Designing an antibody Fv against Cupin

The target is Cupin: MSDAGPQLRWRDFLMPYTSTPVRLAQVRRDAVSGAVTALVRFPPGWSRDVPVVYAADEQFVLLSGELHMNGTVHRPGVRVTVPGGTARSASSTPCGAVALAWFSSDPNAVRPAGY

The starting heavy and light chains, each numbered sequentially, are: VH: EVQLQESGPSLVKPSQTLSLTCSVTGDDFAKKAWSWIRKFPGNKLEYMGYINEEGNSDYHPSLKSRISITRDTSKNQYYLQLNSVTTEDTATYYCASDYLYVWGAGTTVTVSS VL: DIVLTQSPATLSVTPGDSVSLSCRASQSVNRNLHWYQQKSHESPRLLIKYASTLESGIPSRFSGSGSGTDFTLSINSVETEDFGMYFCQQDSWQETTFGGGTKLEIK

Folding the sequences together gives this model.
């Protein structure tokens, strides 16, 4: 018996300051805090070439692939925390990645670094 | 070339169930997700929900208690069922492809005694 | 839900005029905002995706701009086939929502 569970509906989503969409699934939002959880699938070759600052705290764990950010190549299985107000370097994933992400508040509150 | 067409009754009485069919041609129906949207008098649009390529559905929270979206892959059709309708459910109902790039022409349903 | 407010509600113009239609979001949607045209008794038709990317087959007189909360659809030199309803749609991190529409009509 397979334990894979239901297949996910992925939808296109353009991350701020990028030109190639990612895919989102299982998006859940807390109506009071504005916190969001989501699965994020990055296609191979995805990048964000502009450093950004989110107002929210973010936590994520990669489920597959690799994500290059803040001078680190992040790999599956390790929870990463990025405090709100902290600059995130230009990011990329040459081979693609899937992440489970959580934002403490509305992740649309994001701006280019250096403002 | 994807084409979608809604069909069903144009008049439904309050407290009854509204049932609509979307027929899909020109695409690999079983391997994609499909949506229902409605437009109220006054032009307000509401995304109602979808059914995915595994036959699993998800719905707008405001409708979750009374909506069902199902499909029949042998007929390339998917269905909307909305229970316990009121006059507030009077709207034009659209089916649409994943990402809402392609829509049907819509079918107007009036809920009235 | 993110509320999209379109203005004006109705815009009366003569063919050949250039117009701008506004969509304002109650919270930032970044560039996850799309524009549709719907003529009477027709399916909605995607014009612009991701605020400014023109959909294939759409005439170049249509353009979109904006990011965050304020978005504009522009039509340079309106043609007679352009009259109808225009609405914006967002699909950011939250539930898909739509604007109330702007009716473009002949003066």
């Amino acid at each position: 018996m397979s334990d894979a569970g239901p297949q996910l509906r992925w939808r296109d989503f353009l991350m701020p300051y990028t030109s190639t969409p990612v895919r989102l699934a299982q998006v859940r939002r807390d109506a009071v805090s504005g916190a969001v959880t989501a699965l994020v699938r990055f296609p191979p070759g995805w990048s964000r070439d502009v450093p950004v600052v989110y107002a929210a705290d973010e936590q994520f764990v990669l489920l597959s692939g690799e994500l290059h950010m803040n001078g680190t190549v992040h790999r599956p299985g390790v929870r990463v925390t990025v405090p709100g107000g902290t600059a995130r370097s230009a990011s990329s994933t040459p081979c693609g990645a899937v992440a489970l992400a959580w934002f403490s508040s509305d992740p649309n509150a994001v701006r280019p670094a250096g403002y | 070339e994807v084409q979608l067409q809604e069909s069903g009754p144009s008049l439904v009485k309050p407290s009854q169930t509204l049932s609509l069919t979307c027929s899909v041609t020109g695409d690999d129906f079983a391997k994609k997700a499909w949506s229902w949207i409605r437009k109220f008098p006054g032009n307000k649009l509401e995304y109602m929900g979808y059914i995915n390529e595994e036959g699993n559905s998800d719905y707008h929270p405001s409708l979750k208690s009374r909506i069902s979206i199902t499909r029949d892959t042998s007929k390339n059709q998917y269905y909307l069922q909305l229970n316990s309708v009121t006059t507030e459910d009077t709207a034009t109902y659209y089916c649409a492809s994943d990402y809402l790039y392609v829509w049907g022409a819509g079918t107007t349903v009036t809920v009235s005694s | 839900d993110i509320v999209l407010t379109q203005s004006p509600a109705t815009l009366s113009v003569t063919p050949g005029d250039s117009v701008s239609l506004s969509c304002r979001a109650s919270q930032s949607v970044n560039r996850n905002l799309h524009w549709y045209q719907q003529k009477s008794h027709e399916s909605p038709r995607l014009l612009i995706k991701y605020a400014s990317t023109l959909e294939s087959g759409i005439p170049s007189r249509f353009s979109g701009s904006g990011s965050g909360t304020d978005f504009t659809l522009s039509i340079n030199s309106v043609e007679t086939e352009d009259f109808g309803m225009y609405f914006c749609q967002q699909d950011s991190w939250q539930e898909t929502t739509f604007g109330g529409g702007t009716k473009l009509e002949i003066k």

All structures and binding changes here are computed predictions, not laboratory measurements.

1. Would you keep the variant with heavy Y99P, light Q94D and light E95D? Keep it as the working design; predicted binding improves greatly. In CDR-L3, light D94 trades a hydrogen bond to target R29 for a salt bridge with R11 and contacts with Q26, while light 95 still makes no steady contact. In CDR-H3, proline gives up tyrosine's hydrogen bonds to target W10 and R23. The new charge pairing plausibly helps, though no change is isolated.

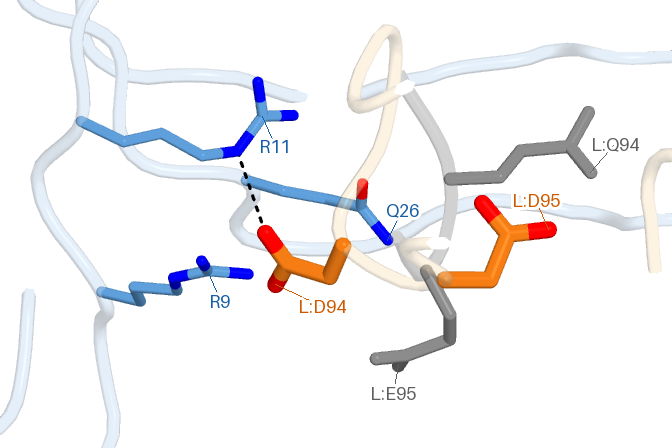
Light Q94D and E95D near target R9, R11 and Q26, with old side chains gray, new ones orange and target residues blue. Only one of the repeated predictions is pictured each time, with dashes for its possible hydrogen bonds; only those that persist from model to model count as bonds in the text.

2. How does heavy P99D affect the bound state? It is predicted to stabilise it, and the change is carried forward. Proline only grazed target D12, and aspartate makes no steady contact. The benefit may be indirect: light W93 regains packing on target F13, and light D94 adds a salt bridge with R9.

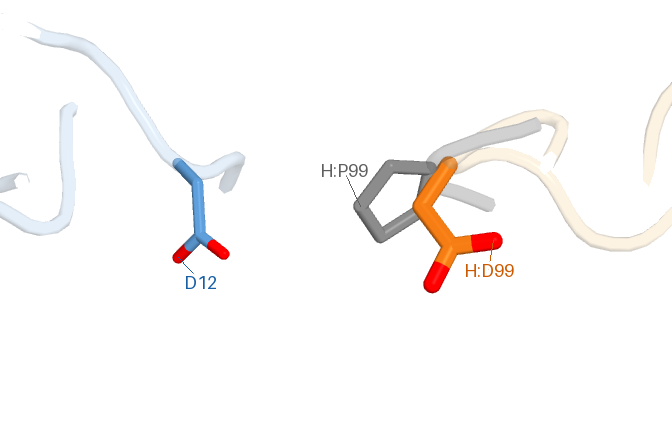
Heavy P99D near target D12.

3. Is the variant with heavy N56S, light V29L and light Y50I worth pursuing? No, it is predicted to bind worse. In CDR-H2, the shorter serine barely reaches target Q7. Light 29, in CDR-L1, loses a faint contact with target N108, and CDR-L2's isoleucine packs on D12 and L14 instead of L14 and P21. Heavy D98 also loses its salt bridge with target R9.

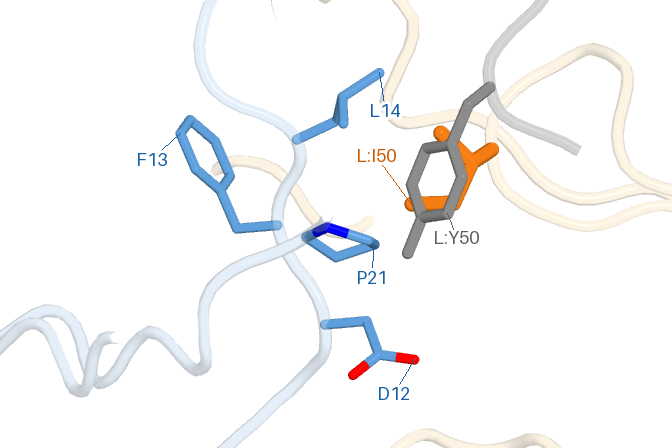
Light Y50I near target D12, F13, L14 and P21.

4. Would heavy D99R, light D94Q and light T96P loosen the grip? Yes, the modelled grip weakens. Heavy R99 pairs with target D12 but lies near the like-charged R23. Neutral light Q94 gives up salt bridges with target R9 and R11, a likely cost, while light 96 only brushes R9 either way.

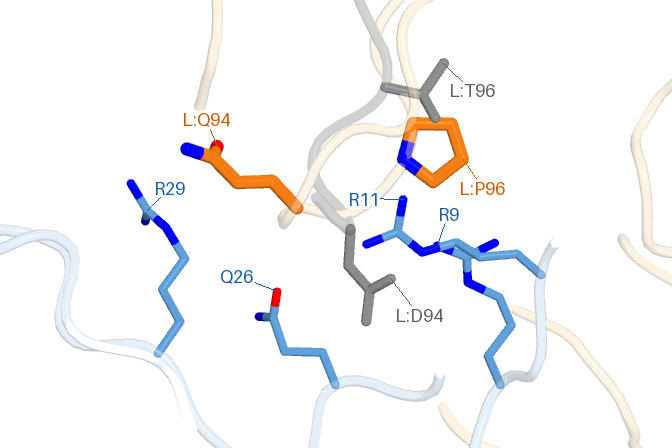
Light D94Q and T96P near target R9, R11, Q26 and R29.

5. Would you keep or drop light D91G? Drop it; predicted binding suffers greatly. This CDR-L3 residue retains its backbone hydrogen bond to target R11, but the pose shifts. Light W93 leaves target Q26 and R29, and light D94 loses R9. Glycine's flexibility may unsettle the loop in this setting.

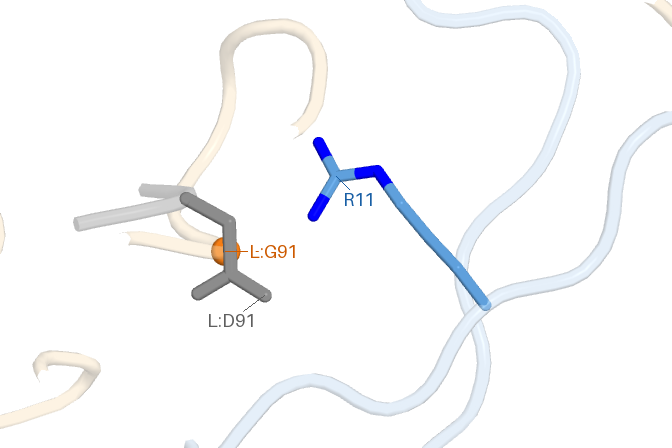
Light D91G near target R11.

6. What do light Q27R, R31I and S92Q do to the bound state? They strongly destabilise it in the prediction. In CDR-L1, arginine brings positive charge close to target R29, which may repel it, while isoleucine still packs on L14. Light Q92 keeps serine's hydrogen bonds to target R11 and N108 and adds F13 packing, but light N32 loses its bond to the target L14 backbone.

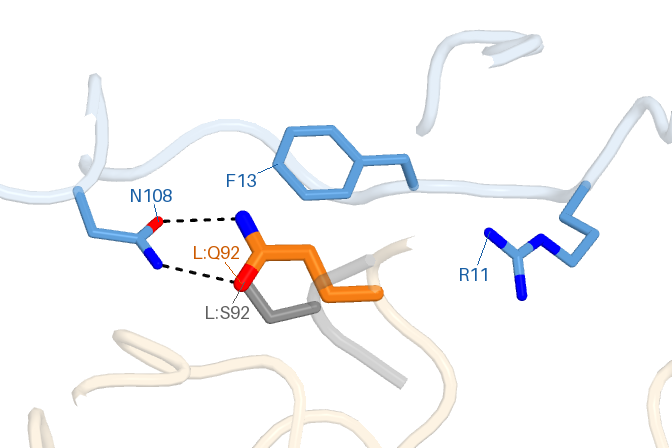
Light S92Q near target R11, F13 and N108.

7. Is the variant with heavy S57T, light S92D and light D94Y worth taking further? No, its predicted binding is weaker. Heavy T57 gains a backbone hydrogen bond to target Q7, and light D92 preserves serine's bonds. Light Y94 reaches target R29, G34 and D106, but these contacts apparently cannot replace the salt bridges with R9 and R11.

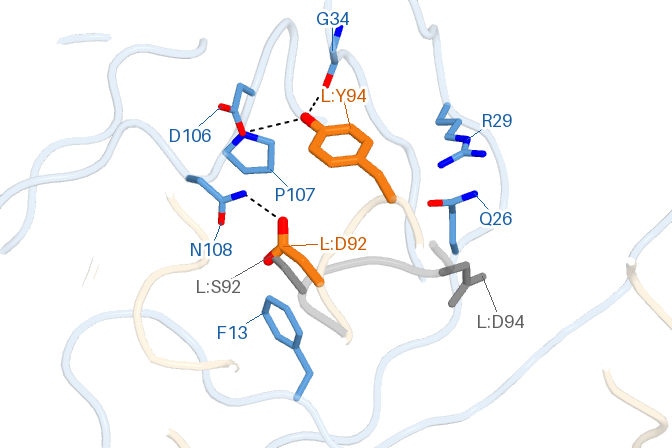
Light D94Y and S92D near target F13, Q26, R29, G34, D106, P107 and N108.

8. Would the variant with heavy Y50V, N56L and S57A lose its hold? Yes, the computed hold is far weaker. Heavy V50 still packs on target R9, but heavy 56 and 57 both lose touch with Q7. Stripping polar groups from CDR-H2 may suit this stretch of target poorly. Light W93 also loses contacts with target R11, Q26 and R29.

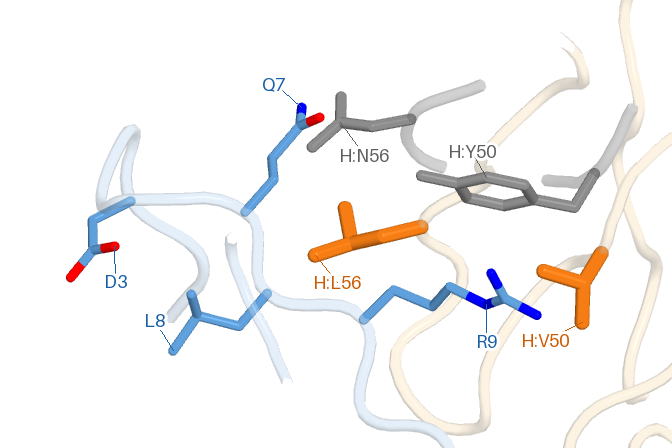
Heavy Y50V and N56L near target D3, Q7, L8 and R9.

9. Would you keep heavy D98E with light D94A and D95E? Drop them; binding is expected to suffer. In CDR-H3, glutamate preserves the salt bridge with target R9, and light 95 loses only a glancing contact with R29. The likelier cost is light A94, which has no charge to pair with target R9 and R11.

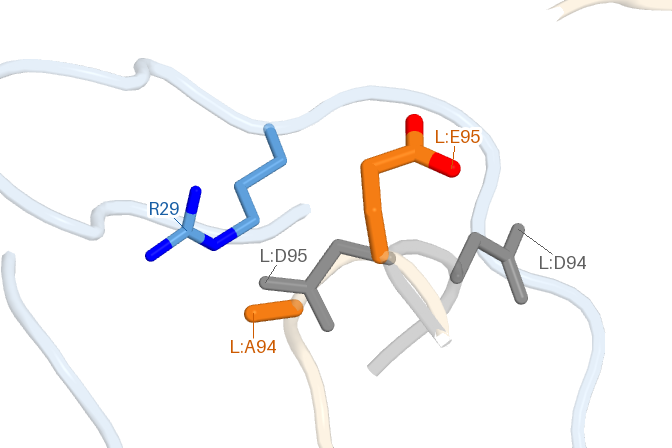
Light D94A and D95E near target R29.

10. How does light D94Q alone affect the complex? The modelled complex is destabilised. Glutamine merely skims target R11 and Q26, both salt bridges vanish, and neighbouring light W93 loses contacts too. This single change suggests that a polar side chain is insufficient here without the negative charge.

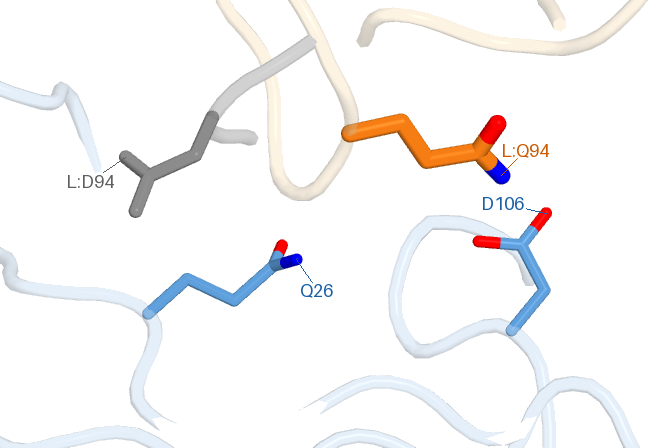
Light D94Q near target Q26 and D106.

11. Are light S28T, N30R and D91Y worth pursuing together? No, they are predicted to bind far worse. Light T28 loses the backbone hydrogen bond to target N108, although light R30 bonds to the backbone of N108 and V110. Light Y91 packs on target R11 and F13, and its bulk may displace CDR-L3: light 91 and 92 lose their backbone bonds to R11, and light D94 its salt bridge there.

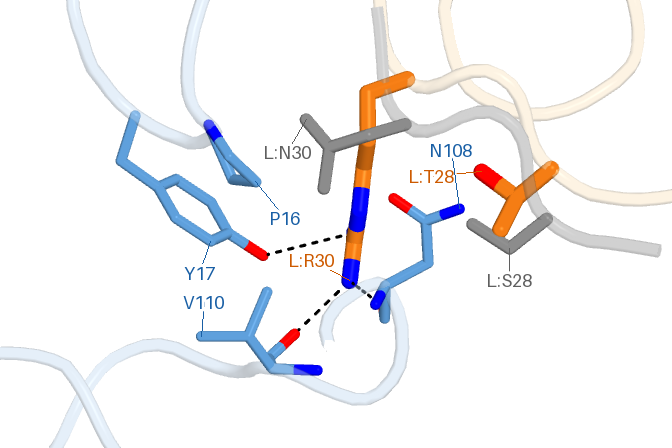
Light N30R and S28T near target P16, Y17, N108 and V110.

12. Would heavy D98N, light D91G and light D95P loosen the grip? No, the predicted grip tightens, and this becomes the working design. Heavy N98 exchanges its salt bridge with target R9 for packing and hydrogen bonds to R9 and the W10 backbone, and CDR-H2 gains bonds to P6 and Q7. Light G91 keeps its backbone bond to target R11, while light P95 makes no steady contact. D91G alone was unfavourable, so its effect seems to depend on its companions; proline might stiffen the loop.

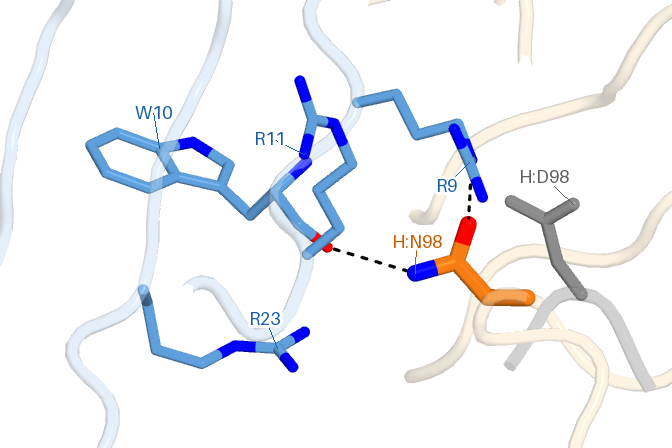
Heavy D98N near target R9, W10, R11 and R23.

13. Would you keep light D94Q in this new setting? Drop it; predicted binding suffers greatly. Aspartate paired with target R9 and R11 and contacted Q26. With glutamine, no reliable pose emerges, so its contacts cannot be read, but the result again points to the charge.

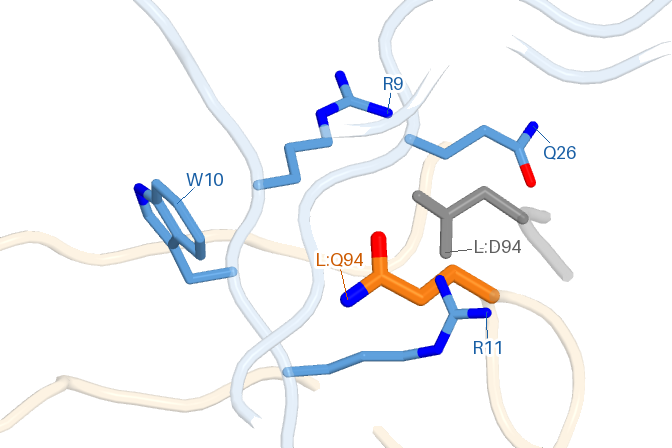
Light D94Q near target R9, W10, R11 and Q26.

14. What is the impact of heavy N52S, heavy D99E and light S92T? The bound state is predicted to be less stable. The shorter heavy S52 loses hydrogen bonds to the backbone of target P6 and L8, a plausible cost. Heavy E99 retains the contacts that aspartate now makes, including a salt bridge with target R23. Light T92 trades its bond to target N108 for F13 packing.

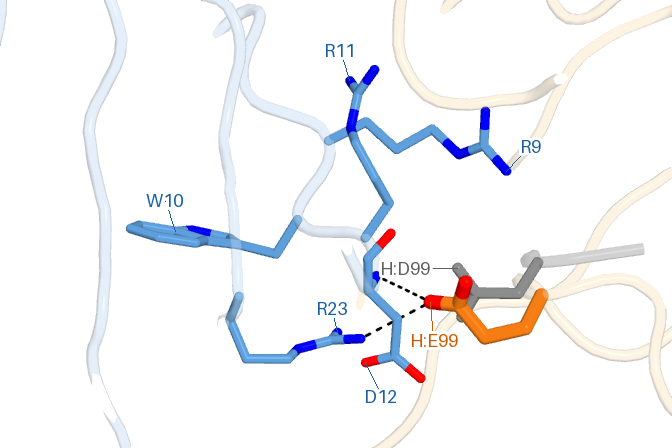
Heavy D99E near target R9, W10, R11, D12 and R23.

15. Is the variant with light S28R, N30L and Y50L worth pursuing? No, it is predicted to bind worse. Light R28 adds a salt bridge with target D106, light L30 keeps P16 and adds N108, and light L50 still packs on L14 and P21. These contacts do not explain the decline, though light G91 loses its backbone bond to target R11.

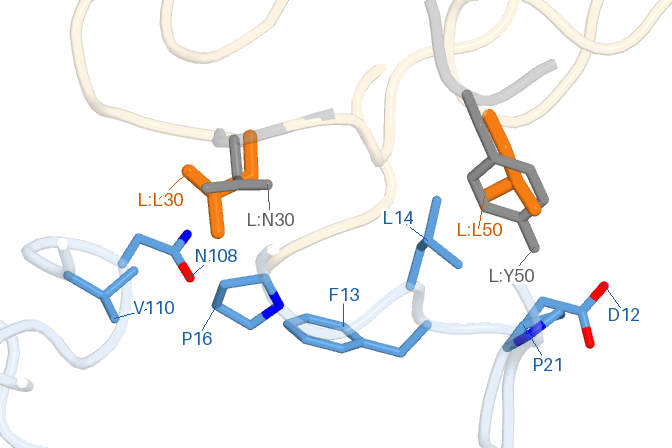
Light Y50L and N30L near target D12, F13, L14, P16, P21, N108 and V110.

The best design is variant 12, predicted to bind far better than the start through a confidently modelled interface. It carries heavy D98N and Y99D with light D91G, Q94D and E95P: VH: EVQLQESGPSLVKPSQTLSLTCSVTGDDFAKKAWSWIRKFPGNKLEYMGYINEEGNSDYHPSLKSRISITRDTSKNQYYLQLNSVTTEDTATYYCASNDLYVWGAGTTVTVSS VL: DIVLTQSPATLSVTPGDSVSLSCRASQSVNRNLHWYQQKSHESPRLLIKYASTLESGIPSRFSGSGSGTDFTLSINSVETEDFGMYFCQQGSWDPTTFGGGTKLEIK

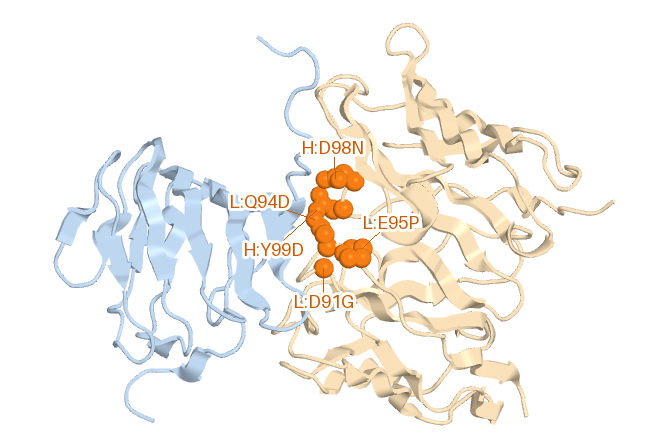
The final complex, with the target pale blue, the binder pale orange and side chains that differ from the start as orange spheres.

What does this target want from a binder? The predictions most clearly favour aspartate at light 94, pairing with target R9 and R11; every variant removing it fared worse. They also favour aspartate over proline at heavy 99, which finally pairs with target R23. With less certainty, they favour polar heavy Y50, N52, N56 and N98 bonding along the target backbone from G5 to W10, and small residues at light 91 and 92 holding R11 through their backbones. Aromatic light W93 covers target F13, R29, V36 and P107, while light N32 and Y50 meet L14.

The predictions argue against neutralising light 94 or introducing light G91 alone. Combined changes also caution against stripping CDR-H2's polar groups, adding bulk at light 91 and placing positive charge beside target R29. New peripheral contacts did not make up for a weakened hold on target R9 and R11.